Tuning a nanobody against Paramecium profilin

The target was profilin from Paramecium, a member of a family of small actin-binding proteins. The site lay along an arginine-rich helix near the end of its chain, together with the loop leading into it and a neighbouring stretch of sheet.

The profilin sequence: MDYINFLKEDNAVDQVLVQFNEQIDSTFQQQNLQEQIEDISRDLSKPLVIDEKVYYTVHQTPWHLVTQKGGCCIIKKEGVLVIASYDETKGQNPSRFRRRMSLLDKII

The starting nanobody (VHH): EVKLVESGGGLVQPGGSLRLSCAASGSISSFFTVGWYRQTPGKQRDLVADILDDGQINYGDSVKGRFTISRDNTKNTVYLQMNSLKPEDTAVYYCYGFSFSDQDYWGQGTQVTVSS

Backbone model:
């Protein structure tokens, strides 16, 4: 399944990174996020910084982070890493975003 | 179909409290999420708070610790308790629902004004 196309079918998702094993497919400009994710996993008070936006964890299961007028979600399962973001200034609705991420989480 | 009707808005002094109510004409169990958004003129609607179907609650960063969302499924009503109100909380507050059929439902909006 093409996870980027699935996530972007609803206009509630801004950017997506999918890592399957060592292959990365991403619409973010910044693509190497593994070290930050490991750091935050050990200390959830640390921010995730992607493309000059700073996100802080608000829930871990599922893993949601927020920034001003936006947010992101991290799904990590069995050799698959997905990071997706939304931007409220682009009219992207957080509730629709969470619904889309919930659907993806059930597929992986 | 389902209609959302807000009440409880008004004029309040800084530091005051208001409680908003949102009555649904149908079952709110048909929603993946129910909650509140707010809007000031010329800006997009911002999430204030919502409750997901599994009971998870999310707050906008600027209201966390001051606002409390709750729901009463037997009354098909969602509440927003707003404490320690500030002038920057002045906005039109909209009840919002997002169904499992991926349909958006918006109320008409209720004005909240925080001013001396």

All structures and binding effects here were predicted, and none were measured. Numbering runs sequentially along each chain, without an antibody scheme.

In the starting model, profilin's Arg96, Arg98 and Arg99 met aspartates and hydrophobic side chains from the nanobody's CDR loops, while its Asn93, Pro94 and Ser95 lay against the framework. Each step made one swap in the current lead, meaning the best design up to that point.

In step 1, Phe98 to Ile gave a predicted interface far better than that of the starting design. The phenylalanine, in CDR3, had rested against profilin's Arg96 and Arg99. Isoleucine kept both contacts and also reached Ser95, as the nanobody's Tyr37 gained contacts with that same serine. Arginine has a greasy stem beneath its charged tip, and a compact aliphatic side chain probably fitted between these stems better than a ring did. This variant became the current lead.

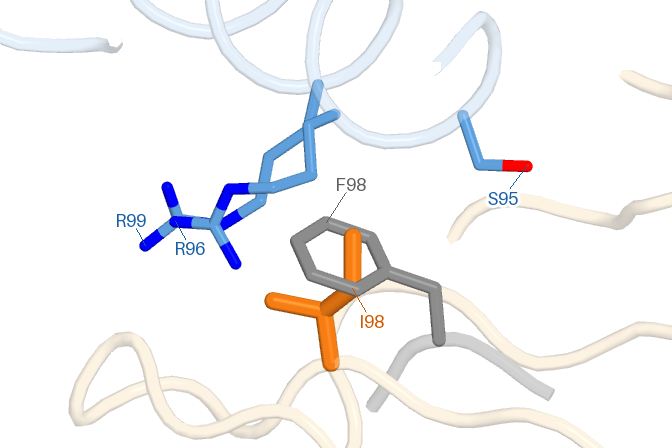
Phe98 to Ile, with the old side chain in gray, the new one in orange, and profilin's Ser95, Arg96 and Arg99 in blue. Each close-up shows one of several predicted models, with close polar atoms joined by dashes; the discussion ignores those that don't recur across predictions.

In step 2, the Phe100 to Trp variant was compared with the current lead, and its predicted binding was judged far worse. This CDR3 phenylalanine had only grazed profilin's Arg99, yet with tryptophan the nanobody could not be placed reliably. The larger ring may have disturbed the loop, though so light a contact explained little.

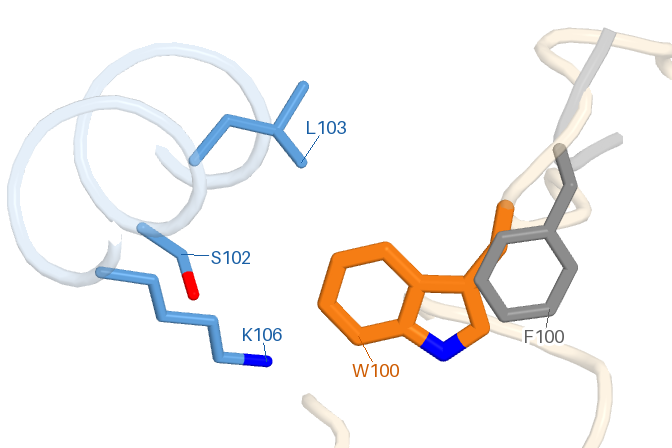
Phe100 to Trp, shown with profilin's Ser102, Leu103 and Lys106.

In the Phe32 to Tyr variant of step 3, modelled recognition of profilin was poorer. Phe32, in CDR1, had lain across the target's Arg99, Ser102 and Leu103. Tyrosine added a hydrogen bond to Arg99 but left the other two, and elsewhere one salt bridge was traded for another. The hydroxyl seemed to cost the ring its broad seat on the helix.

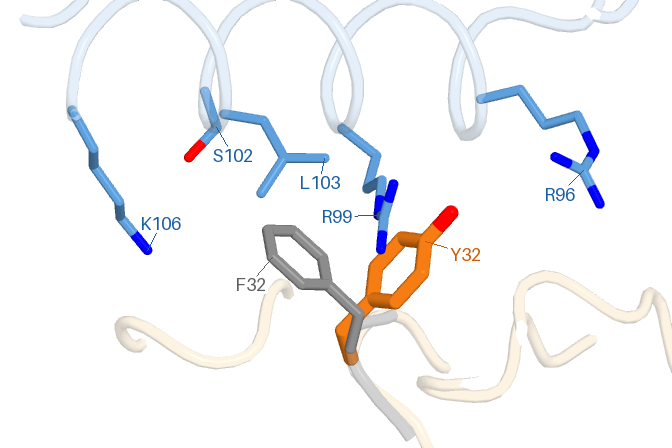
Phe32 to Tyr, with profilin's Arg96, Arg99, Ser102, Leu103 and Lys106.

With Ile98 to Glu installed in step 4, the nanobody was expected to be a far inferior binder. Isoleucine's packing against profilin's Ser95, Arg96 and Arg99 gave way to no dependable bound arrangement. An acid beside two arginines looks attractive, but tucking a carboxylate into a packed spot means stripping away its water, which probably cost more than the charge repaid.

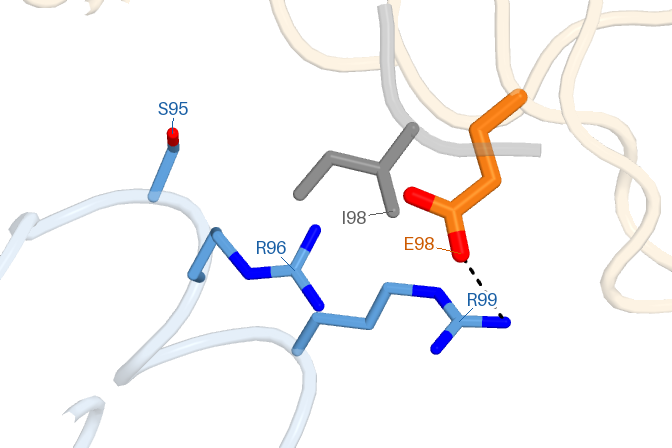
Ile98 to Glu, beside profilin's Ser95, Arg96 and Arg99.

The predicted interface for step 5, Asp104 to Leu, was far worse than that of the current lead. Asp104, in CDR3, had formed a salt bridge with profilin's Arg96. Leucine has no charge to offer that arginine, a likely reason why no convincing complex emerged.

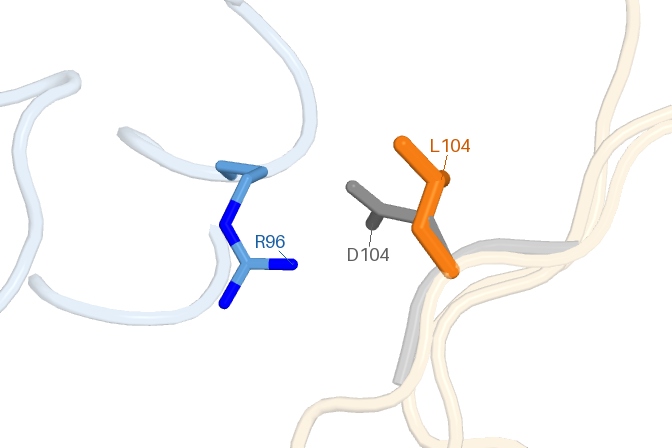
Asp104 to Leu, laid onto the earlier design's pose beside profilin's Arg96.

Step 6 set Ile98 to Asp against the current lead, and its computed binding was far worse. Where isoleucine had nestled against the target's Ser95, Arg96 and Arg99, the variant had no trustworthy fit. Aspartate is shorter than glutamate, and the similar results suggested that the trouble lay in replacing hydrocarbon with charge, whatever the reach.

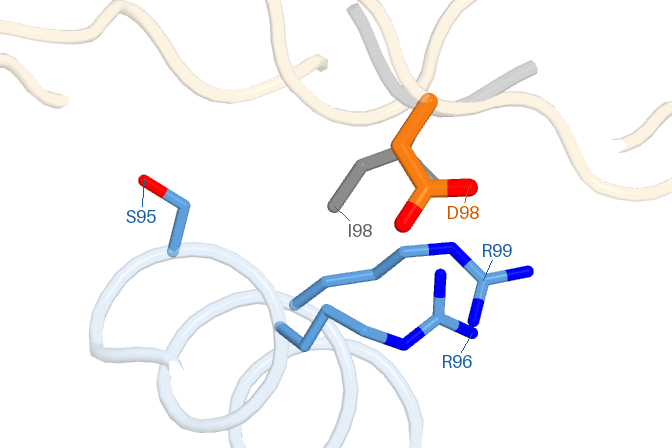
Ile98 to Asp, overlaid on the earlier pose with profilin's Ser95, Arg96 and Arg99.

In step 7's Tyr96 to Trp variant, predicted recognition was much poorer. The tyrosine, at the base of CDR3, had leaned on profilin's Ser95, and with tryptophan the binding geometry became uncertain. A small serine lets its partner come close to the helix, so there may have been no room for a double ring.

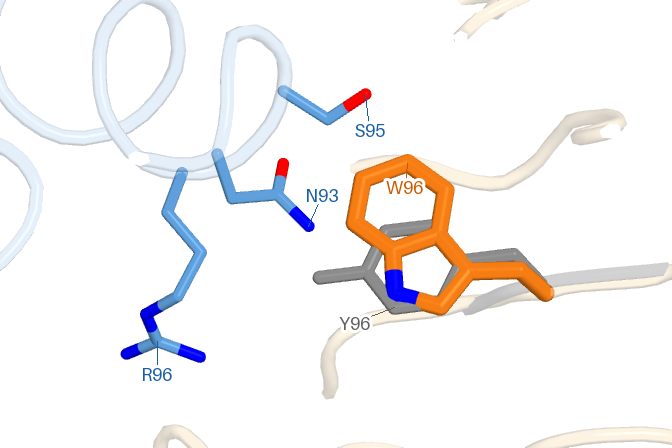
Tyr96 to Trp, laid onto the earlier pose with profilin's Asn93, Ser95 and Arg96.

With Asp104 to Arg in place for step 8, the nanobody was predicted to be a much weaker binder. The swap put a positive charge where profilin's Arg96 had found a negative partner. No reliable complex was obtained, consistent with an attraction turned into a repulsion.

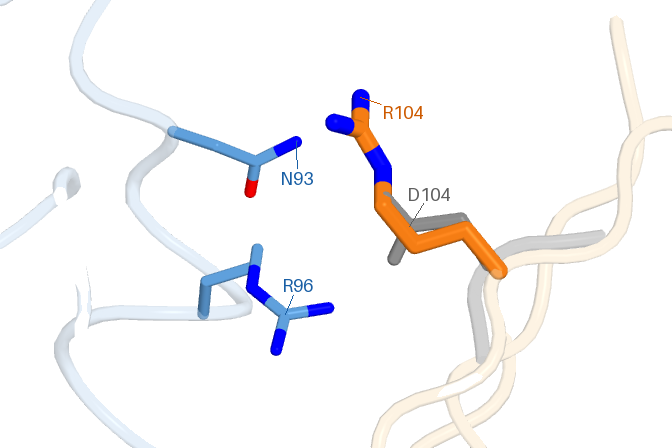
Asp104 to Arg, overlaid on the earlier pose with profilin's Asn93 and Arg96.

Step 9, Asp102 to Gln, gave a modelled interface worse than the current lead's. This CDR3 aspartate had bridged to both Arg96 and Arg99 of profilin, although it also sat near the like charge of the target's Asp10. Glutamine made a backbone hydrogen bond with Arg96 and lay against Arg99. The salt bridges were apparently worth more than these neutral contacts and any relief from repulsion.

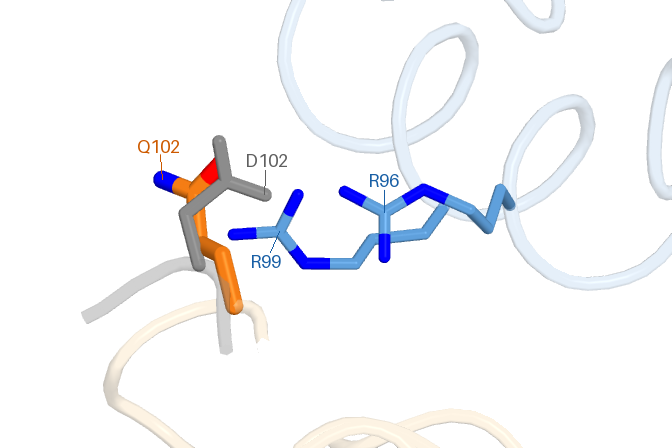
Asp102 to Gln, with profilin's Arg96 and Arg99.

In step 10, Ser101 to Asp was weighed against the current lead, and its predicted binding was judged better. Neither residue at this CDR3 position touched profilin consistently, so direct contacts did not explain the gain. Elsewhere, the nanobody's Phe32 exchanged the target's Leu103 for Arg98, its Tyr37 shifted its packing from Ser95 to Asn93 and Pro94, and its Asp53 lost a salt bridge to Lys106. Extra negative charge may have suited the arginine-rich surface from a distance, or steadied the loop. The new lead carried both Ile98 and Asp101.

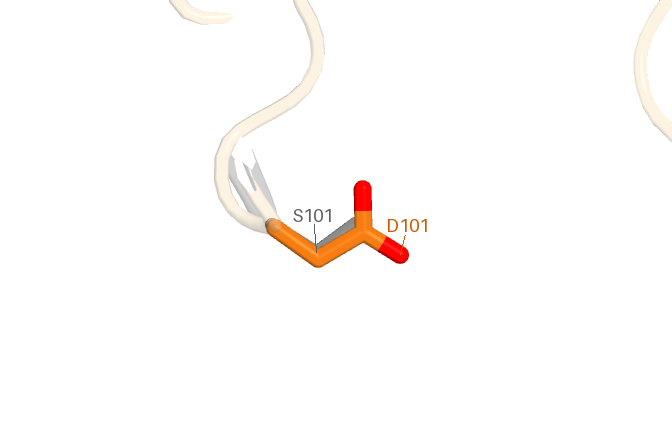
Ser101 to Asp, with the old binder laid onto the new pose and no profilin residue close enough to draw.

In the Thr33 to Gln variant of step 11, computed recognition was far poorer. Thr33, in CDR1, had only brushed profilin's Ser95. Glutamine packed against it, while the nanobody's Tyr37 stopped packing against the target's Asn93. Such small shifts hardly accounted for so large a drop, though the short, branched threonine may have helped hold the local shape.

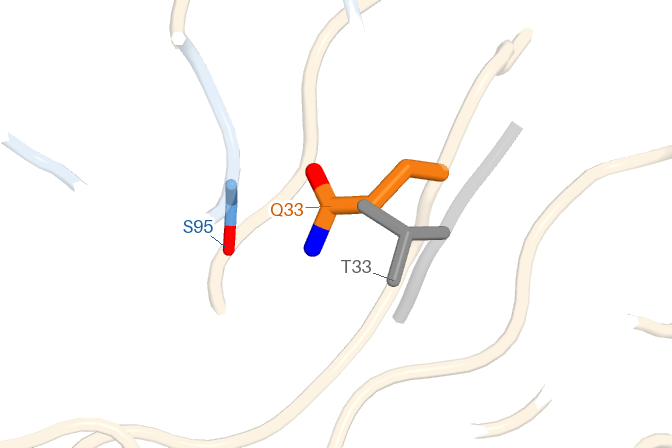
Thr33 to Gln, beside profilin's Ser95.

With Phe100 to Gly installed in step 12, the nanobody was expected to be an inferior binder. In the current lead, Phe100 made a backbone hydrogen bond with profilin's Arg99, whereas glycine made no lasting contact. The nanobody's Phe32 also slipped off the target's Arg98 and Ser102, and new contacts from CDR2 did not compensate. Glycine probably loosened a loop that phenylalanine had been the right size to support.

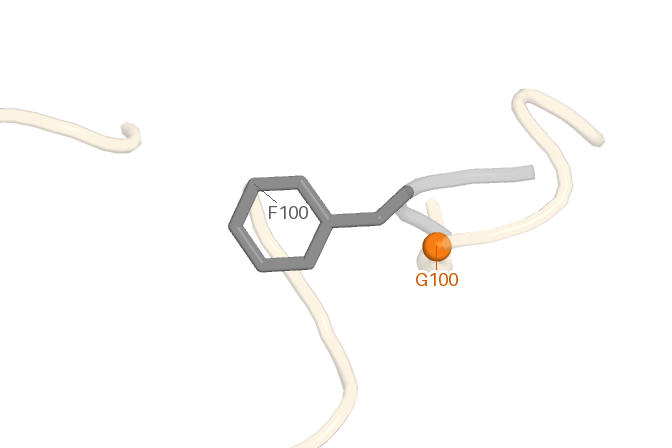
Phe100 to Gly, with the old binder laid onto the new pose and no target residue near enough to show.

The predicted interface for step 13, Asp104 to Trp, fell far below that of the current lead. The acid that had paired with profilin's Arg96 was gone, and the nanobody found no clear placement. A broad aromatic surface seemed no better a substitute for the charge than leucine had been.

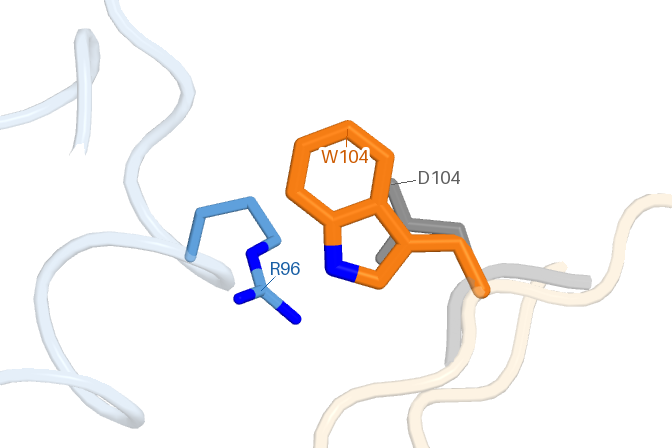
Asp104 to Trp, laid onto the earlier pose beside profilin's Arg96.

Step 14 compared Ile98 to Leu with the current lead, and its modelled binding was judged about equivalent. Leucine kept the packing against profilin's Arg96 and Arg99 but missed Ser95, while the nanobody's Asp102 traded its salt bridge to Arg96 for a backbone hydrogen bond. This suggested that a mid-sized aliphatic group against the arginines mattered more than touching the serine. Isoleucine stayed.

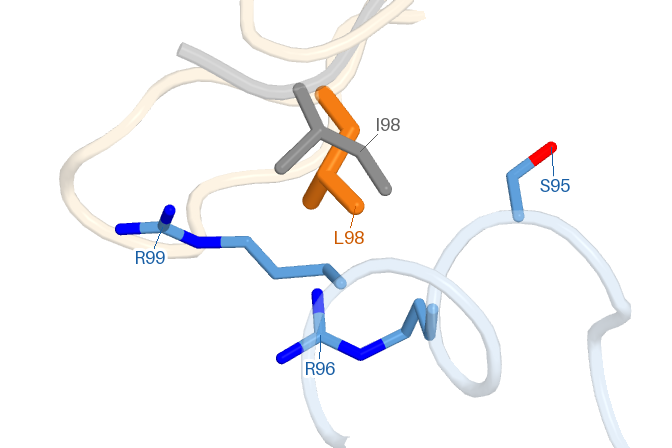
Ile98 to Leu, with profilin's Ser95, Arg96 and Arg99.

In step 15's Ile57 to Thr variant, predicted recognition was essentially intact. The CDR2 isoleucine had made only glancing contact with profilin's His59, and threonine formed a backbone hydrogen bond with it. Such a bond needs no particular side chain, which may be why the position accepted either residue. The lead was unchanged.

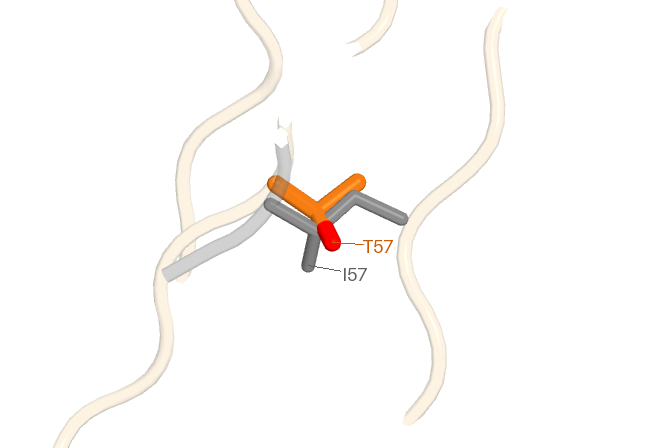
Ile57 to Thr, with no profilin residue close enough to draw.

With Tyr96 to Arg in place for step 16, the nanobody was predicted to be a far poorer binder. In the current lead, the tyrosine hydrogen-bonded to profilin's Asn93 as well as resting on Ser95, but the variant yielded no credible complex. Arginine removed the ring and brought positive charge toward an already positive helix, and either could have hurt.

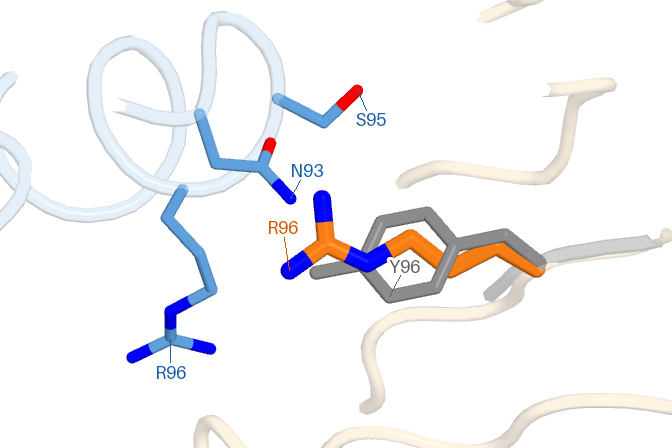
Tyr96 to Arg, overlaid on the earlier pose with profilin's Asn93, Ser95 and Arg96.

Step 17, Asn58 to Thr, gave a computed interface worse than the current lead's. The CDR2 asparagine had hydrogen-bonded to profilin's His59 and packed against Arg98. Threonine kept that packing but moved its hydrogen bond to Arg98, and the nanobody's Gln56 also left His59 for the target's Pro62. The shorter side chain probably could not span helix and strand as asparagine had.

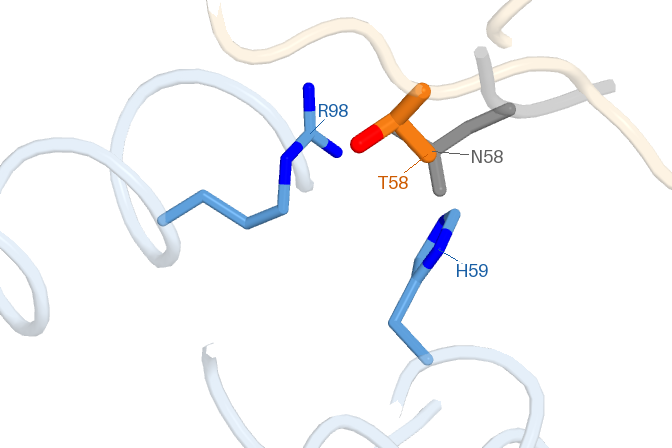
Asn58 to Thr, with profilin's His59 and Arg98.

The best design overall carried two swaps, Phe98 to Ile and Ser101 to Asp. It was predicted to bind far better than the start, and its interface was modelled with confidence.

Its sequence: EVKLVESGGGLVQPGGSLRLSCAASGSISSFFTVGWYRQTPGKQRDLVADILDDGQINYGDSVKGRFTISRDNTKNTVYLQMNSLKPEDTAVYYCYGISFDDQDYWGQGTQVTVSS

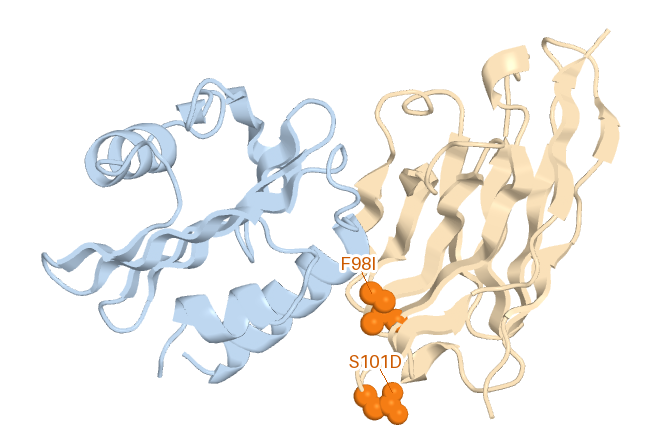
The whole final complex, with profilin in pale blue, the nanobody in pale orange, and its Ile98 and Asp101 side chains as orange spheres.

Taken together, the predictions favored a binder that met profilin's Arg96 and Arg99 in two ways: with acids for their charged tips, supplied by Asp102 and Asp104, and with compact hydrophobic packing, supplied by isoleucine or leucine at position 98. A further aspartate at 101 helped without a direct partner. Around this core, they favored keeping the nanobody's Phe32 against the helix, Tyr96 beside the target's Asn93 and Ser95, Asn58 within reach of its His59, and Thr33 and Phe100 as they were. The nanobody's Tyr37, Leu47 and Asp50 also held the start of the helix, though none was varied, and position 57 tolerated threonine.

The predictions disfavored an acid or a phenyl ring at binder position 98, larger side chains at 32, 33, 96 and 100, glycine at 100, arginine at 96 or 104, and every swap that removed the charge at 102 or 104. Negative charge appeared to suit this site, provided it stayed out of the spot that called for hydrophobic packing.